Mutating a minibinder against an Acidobacteriaceae response regulator

The target was a response regulator from an Acidobacteriaceae bacterium, possibly a single domain of it.

Target sequence: MKVLVADDDRDQLSLRCMLLGRSGFETLPAGTAAFALDLAAAHRPSCAVLDLRFPTRERGLQLIRDLKALDPALRIVVLTGADAHRLAQAPEKTLIDAIITKGSPSSALIEKLRAFASQPGCDG

Starting binder: SVERELRALTPEFLAGMLDFFGDDEEDRRILRSAVSKLRRDPTEKNASKVRQLIEAYRDYLRRQQ

Modelled complex:
Amino acid sequence: MKVLVADDDRDQLSLRCMLLGRSGFETLPAGTAAFALDLAAAHRPSCAVLDLRFPTRERGLQLIRDLKALDPALRIVVLTGADAHRLAQAPEKTLIDAIITKGSPSSALIEKLRAFASQPGCDG
Amino acid sequence: SVERELRALTPEFLAGMLDFFGDDEEDRRILRSAVSKLRRDPTEKNASKVRQLIEAYRDYLRRQQ
């Protein structure tokens, strides 16, 4: 399963891709919203894992809208810090397939991605 | 906590973690650099970058028991 990974922190992006790669996912790393959209268009990943602040909340929400406009079937997982409640109130929540709080165990993200991989319409 | 991550990163644990995640020299270099940054500057920001890899490798070791 192909997973787009978006984070503007280059070290975090690489380390997250190592984690997911070891867990059996093919990762597509993107350091910018523009490159994330390019990779989504070119490779048609099944899921995307996004830091909500990319680099700001508003820029992250815009990427979510743009990715779903590009590929409505793309499953979007958002990693968020203290603003999970505010995200639940945002119009974009209907575009988000899962929210993982930063600080959660590594298994939380991996298990969510595996669950999406086993569902219809999440083939990579 | 930062202290928990630092205690976990014994030389033996780090060597195993590098083998587990580092499929090539670039990946090993990135992970080694992230651990070195945490040791040099023990902040939550630096610890959080490696925490999930530490947890994943620890879980792998538990399953080998």

All structures and binding outcomes here were predicted in silico, and none was measured.

The first design made K49S+L53K in helix 4 of the starting binder, which served as the template, the best design so far. K49 had formed a salt bridge with target D9, and L53 had packed against target L15 and M18. The variant was predicted to behave as a severely compromised binder. The model could not place it reliably on the target. Losing a charge pair and pushing lysine into a nonpolar patch could each have been costly.

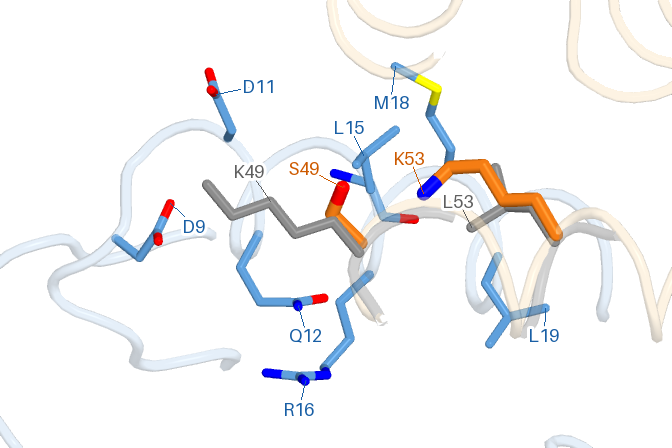
L53K and K49S overlaid on the template's pose near target D9, L15 and M18, with old side chains gray, new ones orange and target residues blue. Here and below, any dashes link polar atoms that lie close in one sampled model; the text follows the consensus of the predictions, so the two can differ.

Next came F20I+Q52I. In helix 2, F20 had rested against target R22 and hydrogen-bonded to it through the backbone, while Q52 in helix 4 had packed against target L19 and S106. Set against the template, this was a much weaker predicted binder, with no dependable pose. Isoleucine offers neither a flat ring to lie against arginine nor glutamine's polar tip, and either loss may have mattered.

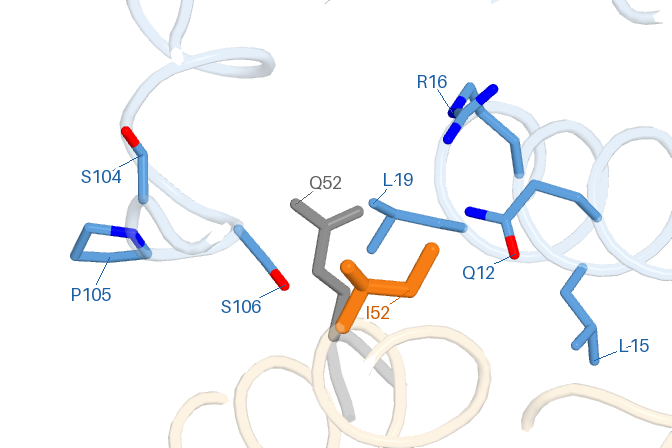
Q52I near target Q12, L15, L19 and S106.

F20D+Q52T changed the same binder positions, those facing target R22, L19 and S106. Per the model, binding moved sharply downward from the template, and the docking was again uncertain. Aspartate might have paired with the arginine, but the opposite charge evidently did not make up for two shorter side chains.

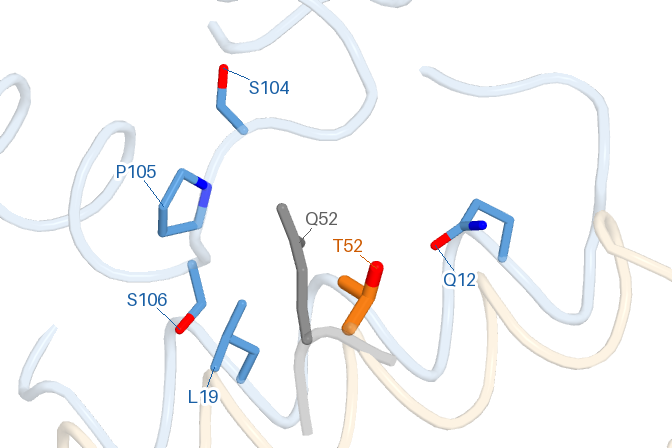
Q52T overlaid on the template's pose near target Q12, L19 and S106.

In F21L+E55D, the helix 2 phenylalanine had packed against target L19 and R22, and the helix 4 glutamate had hydrogen-bonded to the backbone of target S106. The predicted outcome was a binder likely tighter than the template, and it became the new template. L21 lay against target M18 and R22, with a backbone hydrogen bond to R22, while D55 only grazed target P105 and S106. Leucine may have seated helix 2 better, though the two mutations were not tested apart.

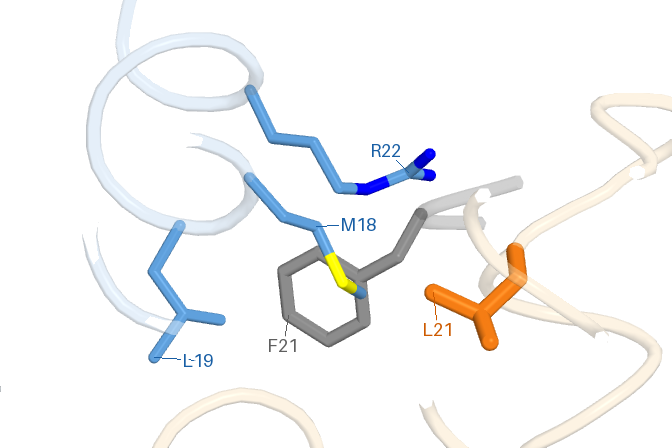
F21L among target M18, L19 and R22.

F13V+R58L+R63A altered one residue in helix 2 and two in helix 4, none in lasting contact with the target. With these mutations, the complex was expected to form more readily than the template's, and all three were carried forward. The new side chains also stayed off the target, so contacts did not explain the gain.

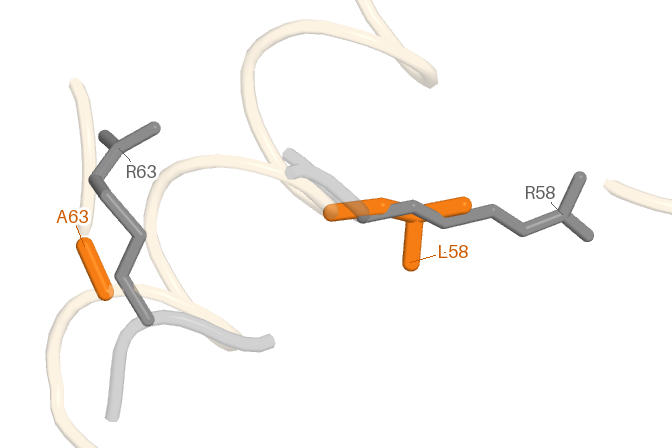
R63A and R58L, with no target residue near enough to draw.

L61A shortened another helix 4 residue that had made no persistent contact with the target. The variant behaved in the model as a badly compromised binder relative to the template. A61 did not engage the target either. Direct contacts offered no explanation, though the leucine may have supported the binder's own fold.

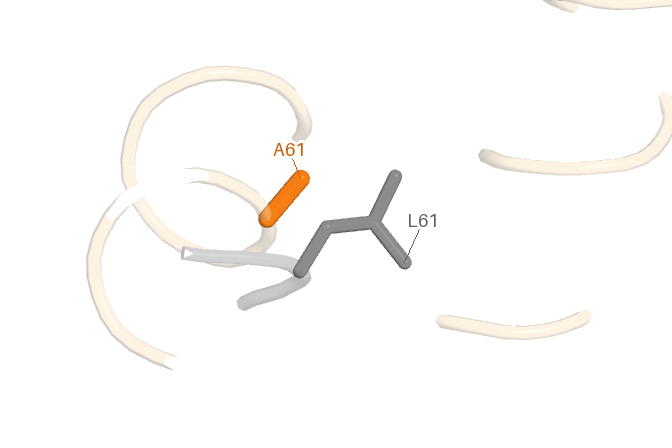
L61A, with no target residue near enough to draw.

F20N+K37R+A56F spanned three helices. F20 had made its backbone hydrogen bond to target R22, K37 in helix 3 had paired with target D11, and A56 in helix 4 had brushed target L19. Against the template, the variant was predicted to be a far weaker binder, and no credible complex emerged. Arginine preserved the charge at 37, so the lost ring at 20 or crowding at 56 seemed likelier causes.

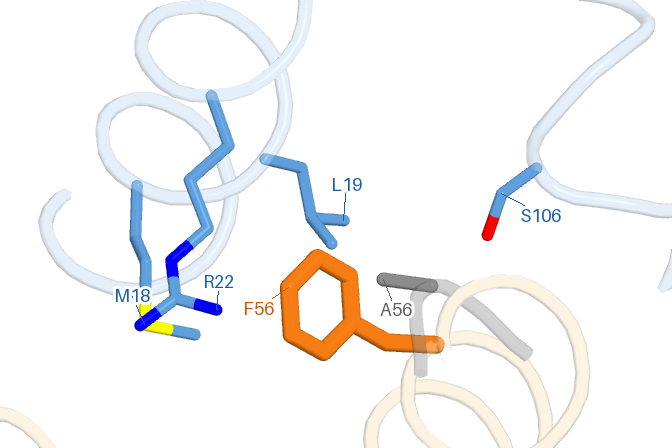
A56F near target M18, L19, R22 and S106.

K45M+K49E+L53F ran along helix 4. Both lysines had formed salt bridges with target D9, K49 had also lain against target D11, Q12 and L15, and L53 had packed on target L15. Computed binding fell well below the template's, without a settled pose. An acid now stood where lysine had faced the target's aspartates, which probably caused repulsion, and the ring at 53 may have fitted poorly.

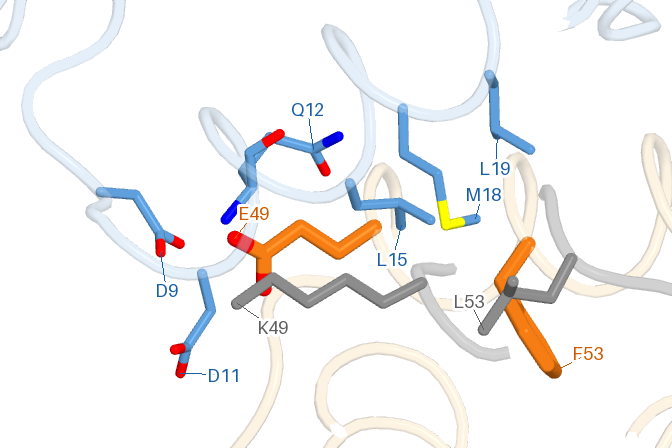
K49E and L53F overlaid on the template's pose near target D9, D11, L15 and M18.

L21Y+K49L+L53W replaced the binder's L21, which had contacted target M18 and R22, along with K49 beside target D9 and L53 on target L15. The prediction was for a binder much looser than the template, and its position on the target was unresolved. Simply adding hydrophobic bulk did not appear to suit this surface, at least when a salt bridge was given up with it.

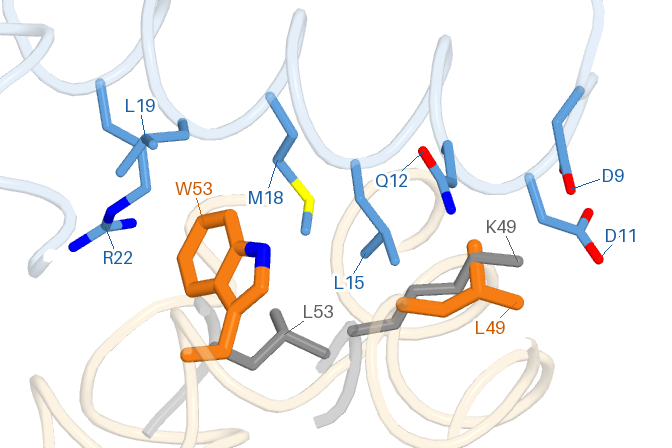
K49L and L53W near target D9, D11, L15 and M18.

F20D+D59H removed the ring at the position hydrogen-bonded to target R22 and changed a helix 4 aspartate that had just reached target S107. The complex was predicted to form far less readily than the template's, and no trustworthy pose was found. Since D59 had been peripheral, suspicion fell mainly on F20D.

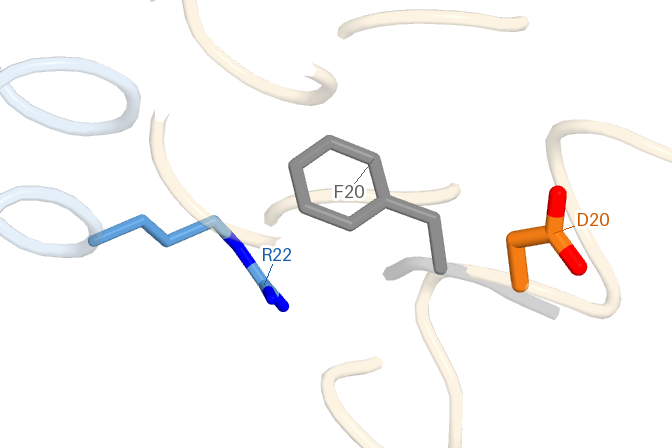
F20D overlaid on the template's pose beside target R22.

In K37W+A56P, the lysine had formed a salt bridge with target D11 and the alanine had lightly touched target L19. The variant was modelled as a heavily compromised binder compared with the template, lacking a well-defined pose. Tryptophan could not replace the charge pair, and proline, which has no backbone NH to donate, probably disrupted helix 4.

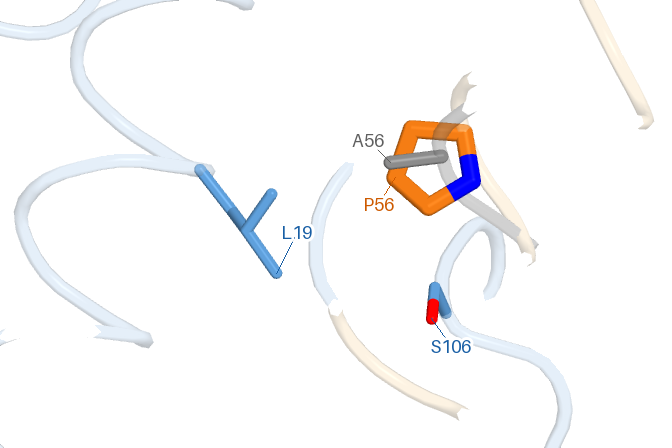
A56P overlaid on the template's pose near target L19 and S106.

F20W changed only the residue whose backbone had hydrogen-bonded to target R22. Set against the template, it was a stronger predicted binder and took over as template. W20 kept the hydrogen bond and packed against R22, while the binder's L53 regained contact with target M18. The broad indole ring probably gave the arginine more surface to lie on, consistent with the poor showing of every design with a nonaromatic residue here.

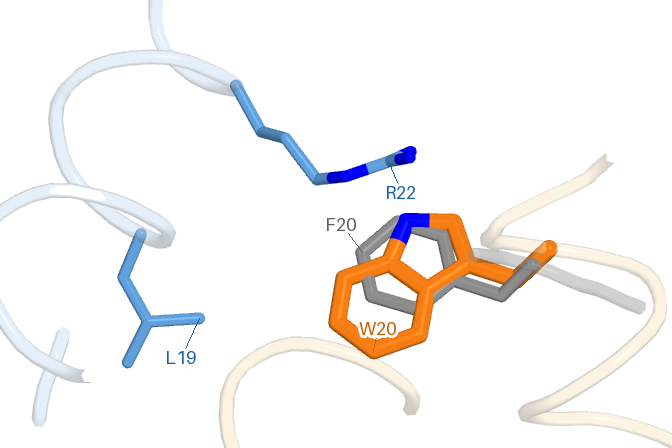
F20W beside target L19 and R22.

D24N+D27K removed two binder acids. D24, in a loop, had skimmed target R22, and D27 in helix 3 had formed a salt bridge with R22 while packing on target M18. Per the model, binding dropped steeply from the template. N24 lost touch with the target, and K27 kept the M18 contact but not the salt bridge. The binder's Q52 also shifted from target Q12 and L15 toward L19 and S106. Replacing negative charge with positive near the arginine was the likely cost.

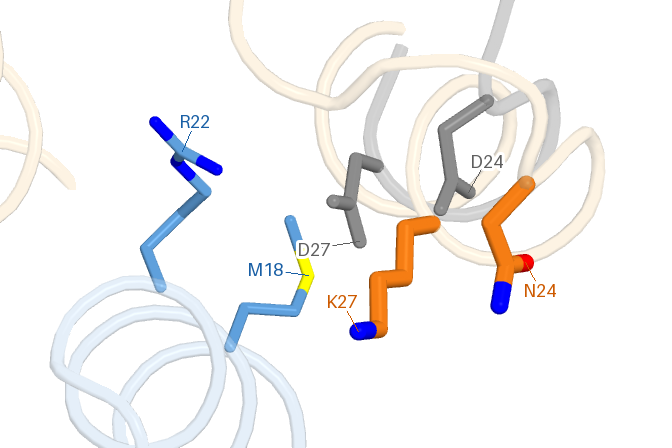
D27K and D24N near target M18 and R22.

K45E+R51H altered helix 4, where K45 had paired with target D9 and R51 had marginally contacted target G103. The predicted outcome was a binder likely on par with the template, which was retained. E45 sat close to the like-charged D9, and H51 stayed clear of the target. Meanwhile the binder's D55 gained hydrogen bonds to target S106, and A56 packed on target L19. These gains may have offset the repulsion, or the K45 salt bridge may have contributed little.

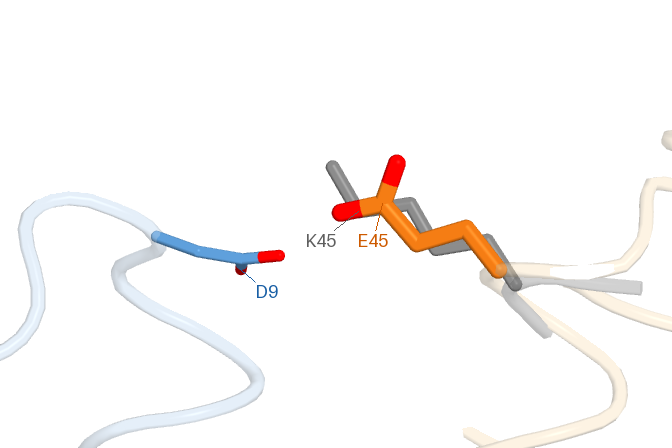
K45E beside target D9.

L53Y replaced only the binder leucine that had packed against target L15 and M18. The complex was expected to form much less readily than the template's, and the model found no convincing placement. This isolated position 53 as sensitive. Together with the earlier lysine, phenylalanine and tryptophan designs, it suggested a snug nonpolar site with little tolerance for rings or charge.

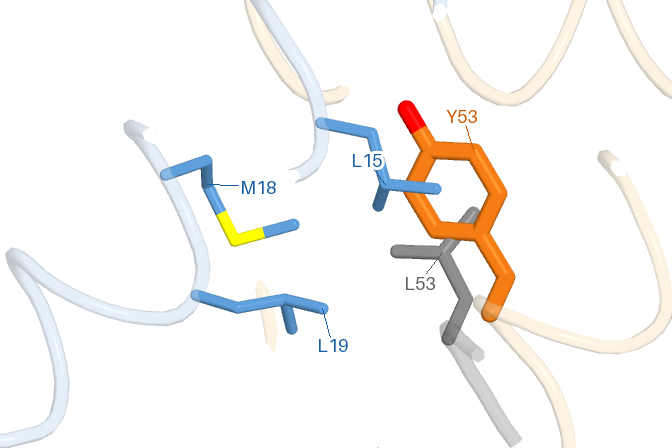
L53Y among target L15, M18 and L19.

K45R+L53N+D55F changed the helix 4 residues that had paired with target D9, packed on target L15 and M18, and grazed target S106, respectively. It was predicted to behave as a greatly compromised binder next to the template, with no reliable pose. Position 45 had already tolerated charge reversal, so polar asparagine on the nonpolar patch was the likelier cause, though F55 could have contributed.

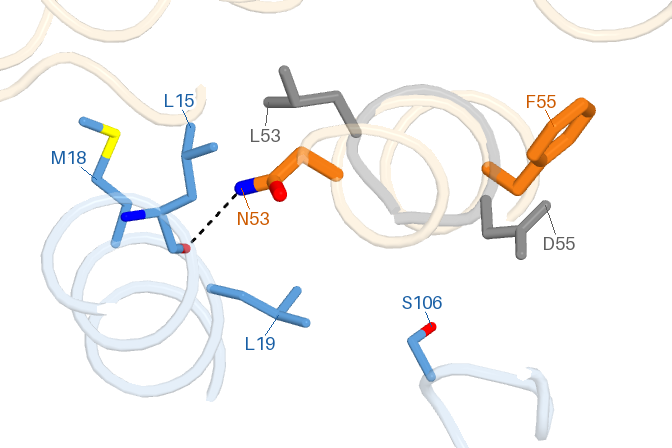
L53N and D55F near target L15, M18, L19 and S106.

A56S added a hydroxyl to the binder residue that had brushed target L19. Against the template, it was a roughly equivalent predicted binder and was not adopted. S56 lightly touched target L19 and S106, and the binder's L53 lost contact with target M18. A small side chain seemed to be accommodated here, whereas the designs with phenylalanine or proline had fared badly.

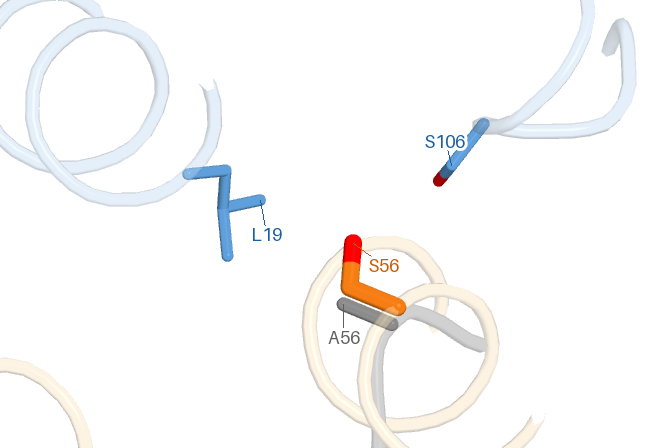
A56S near target L19 and S106.

I30E+K37F modified helix 3, where I30 had packed against target S14, L15 and M18 and K37 had paired with target D11. Modelled binding moved far below the template's. E30 hydrogen-bonded to S14 and still touched M18 but left L15, and F37 made no lasting contact. The binder's D59 gained a hydrogen bond to the backbone of target S107. The new polar contacts apparently could not repay the lost nonpolar packing and salt bridge.

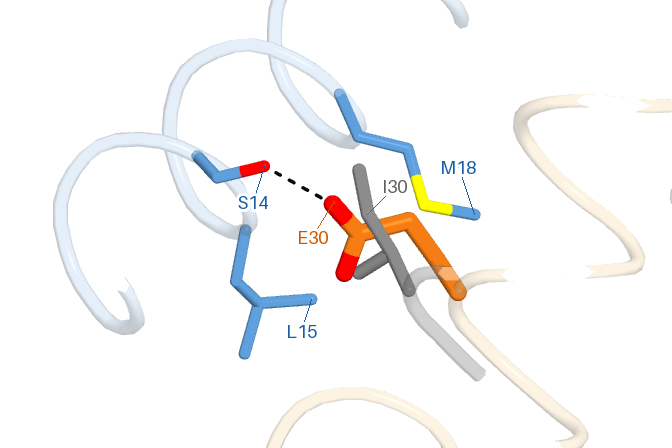
I30E near target S14, L15 and M18.

In L21Y+D27E+D59Q, L21 had packed on target M18 and R22, D27 had touched M18 and paired with R22, and D59 had just reached target S107. The prediction was a binder likely much looser than the template. Yet E27 and Q59 kept their predecessors' contacts, and Y21 added target L19, while the binder's L53 lost target M18. The larger side chains may have displaced neighboring packing, but the contacts did not account for so large a drop.

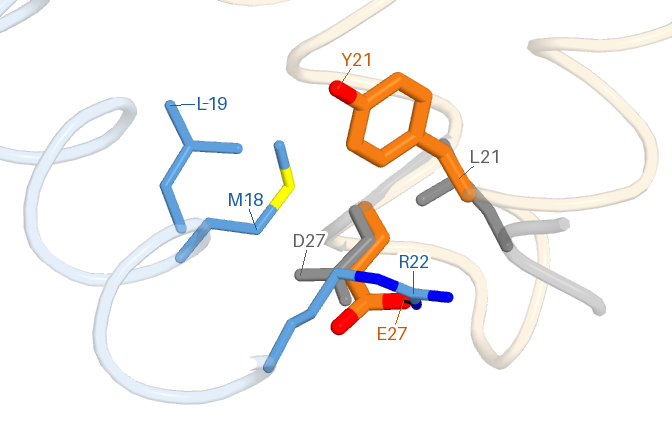
L21Y and D27E near target M18, L19 and R22.

The best design overall was therefore F13V+F20W+F21L+E55D+R58L+R63A. It was predicted to bind far better than the starting binder, with a confidently modelled interface.

Final binder: SVERELRALTPEVLAGMLDWLGDDEEDRRILRSAVSKLRRDPTEKNASKVRQLIDAYLDYLRAQQ

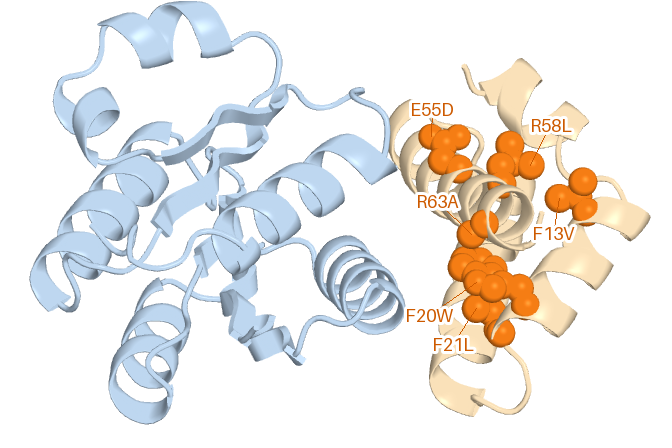
The final complex, with the target pale blue, the binder pale orange and the side chains changed from the start as orange spheres.

For this target, the predictions favored medium-sized aliphatic side chains over target L15 and M18, supplied by the binder's L21, I30 and L53. Leucine at 53 had the firmest support, since every design replacing it lost a reliable pose. Around target R22, they favored a large aromatic at binder position 20, with tryptophan ahead of phenylalanine, and an aspartate at 27. Toward target D9 and D11, the favored design placed lysines at 49 and 37, with K45 apparently more dispensable, and its Q52 hydrogen-bonded to target Q12 while resting on L15. The evidence for positions 21, 27, 30, 37, 49 and 52 came only from combined mutations.

The predictions argued against rings or polar groups at binder position 53, nonaromatic residues at 20, positive charge at 27, acid at 30 or 49, and bulk or proline at 56, where alanine or serine sufficed. They also favored keeping the binder's L61, which mattered in the model without any lasting contact with the target.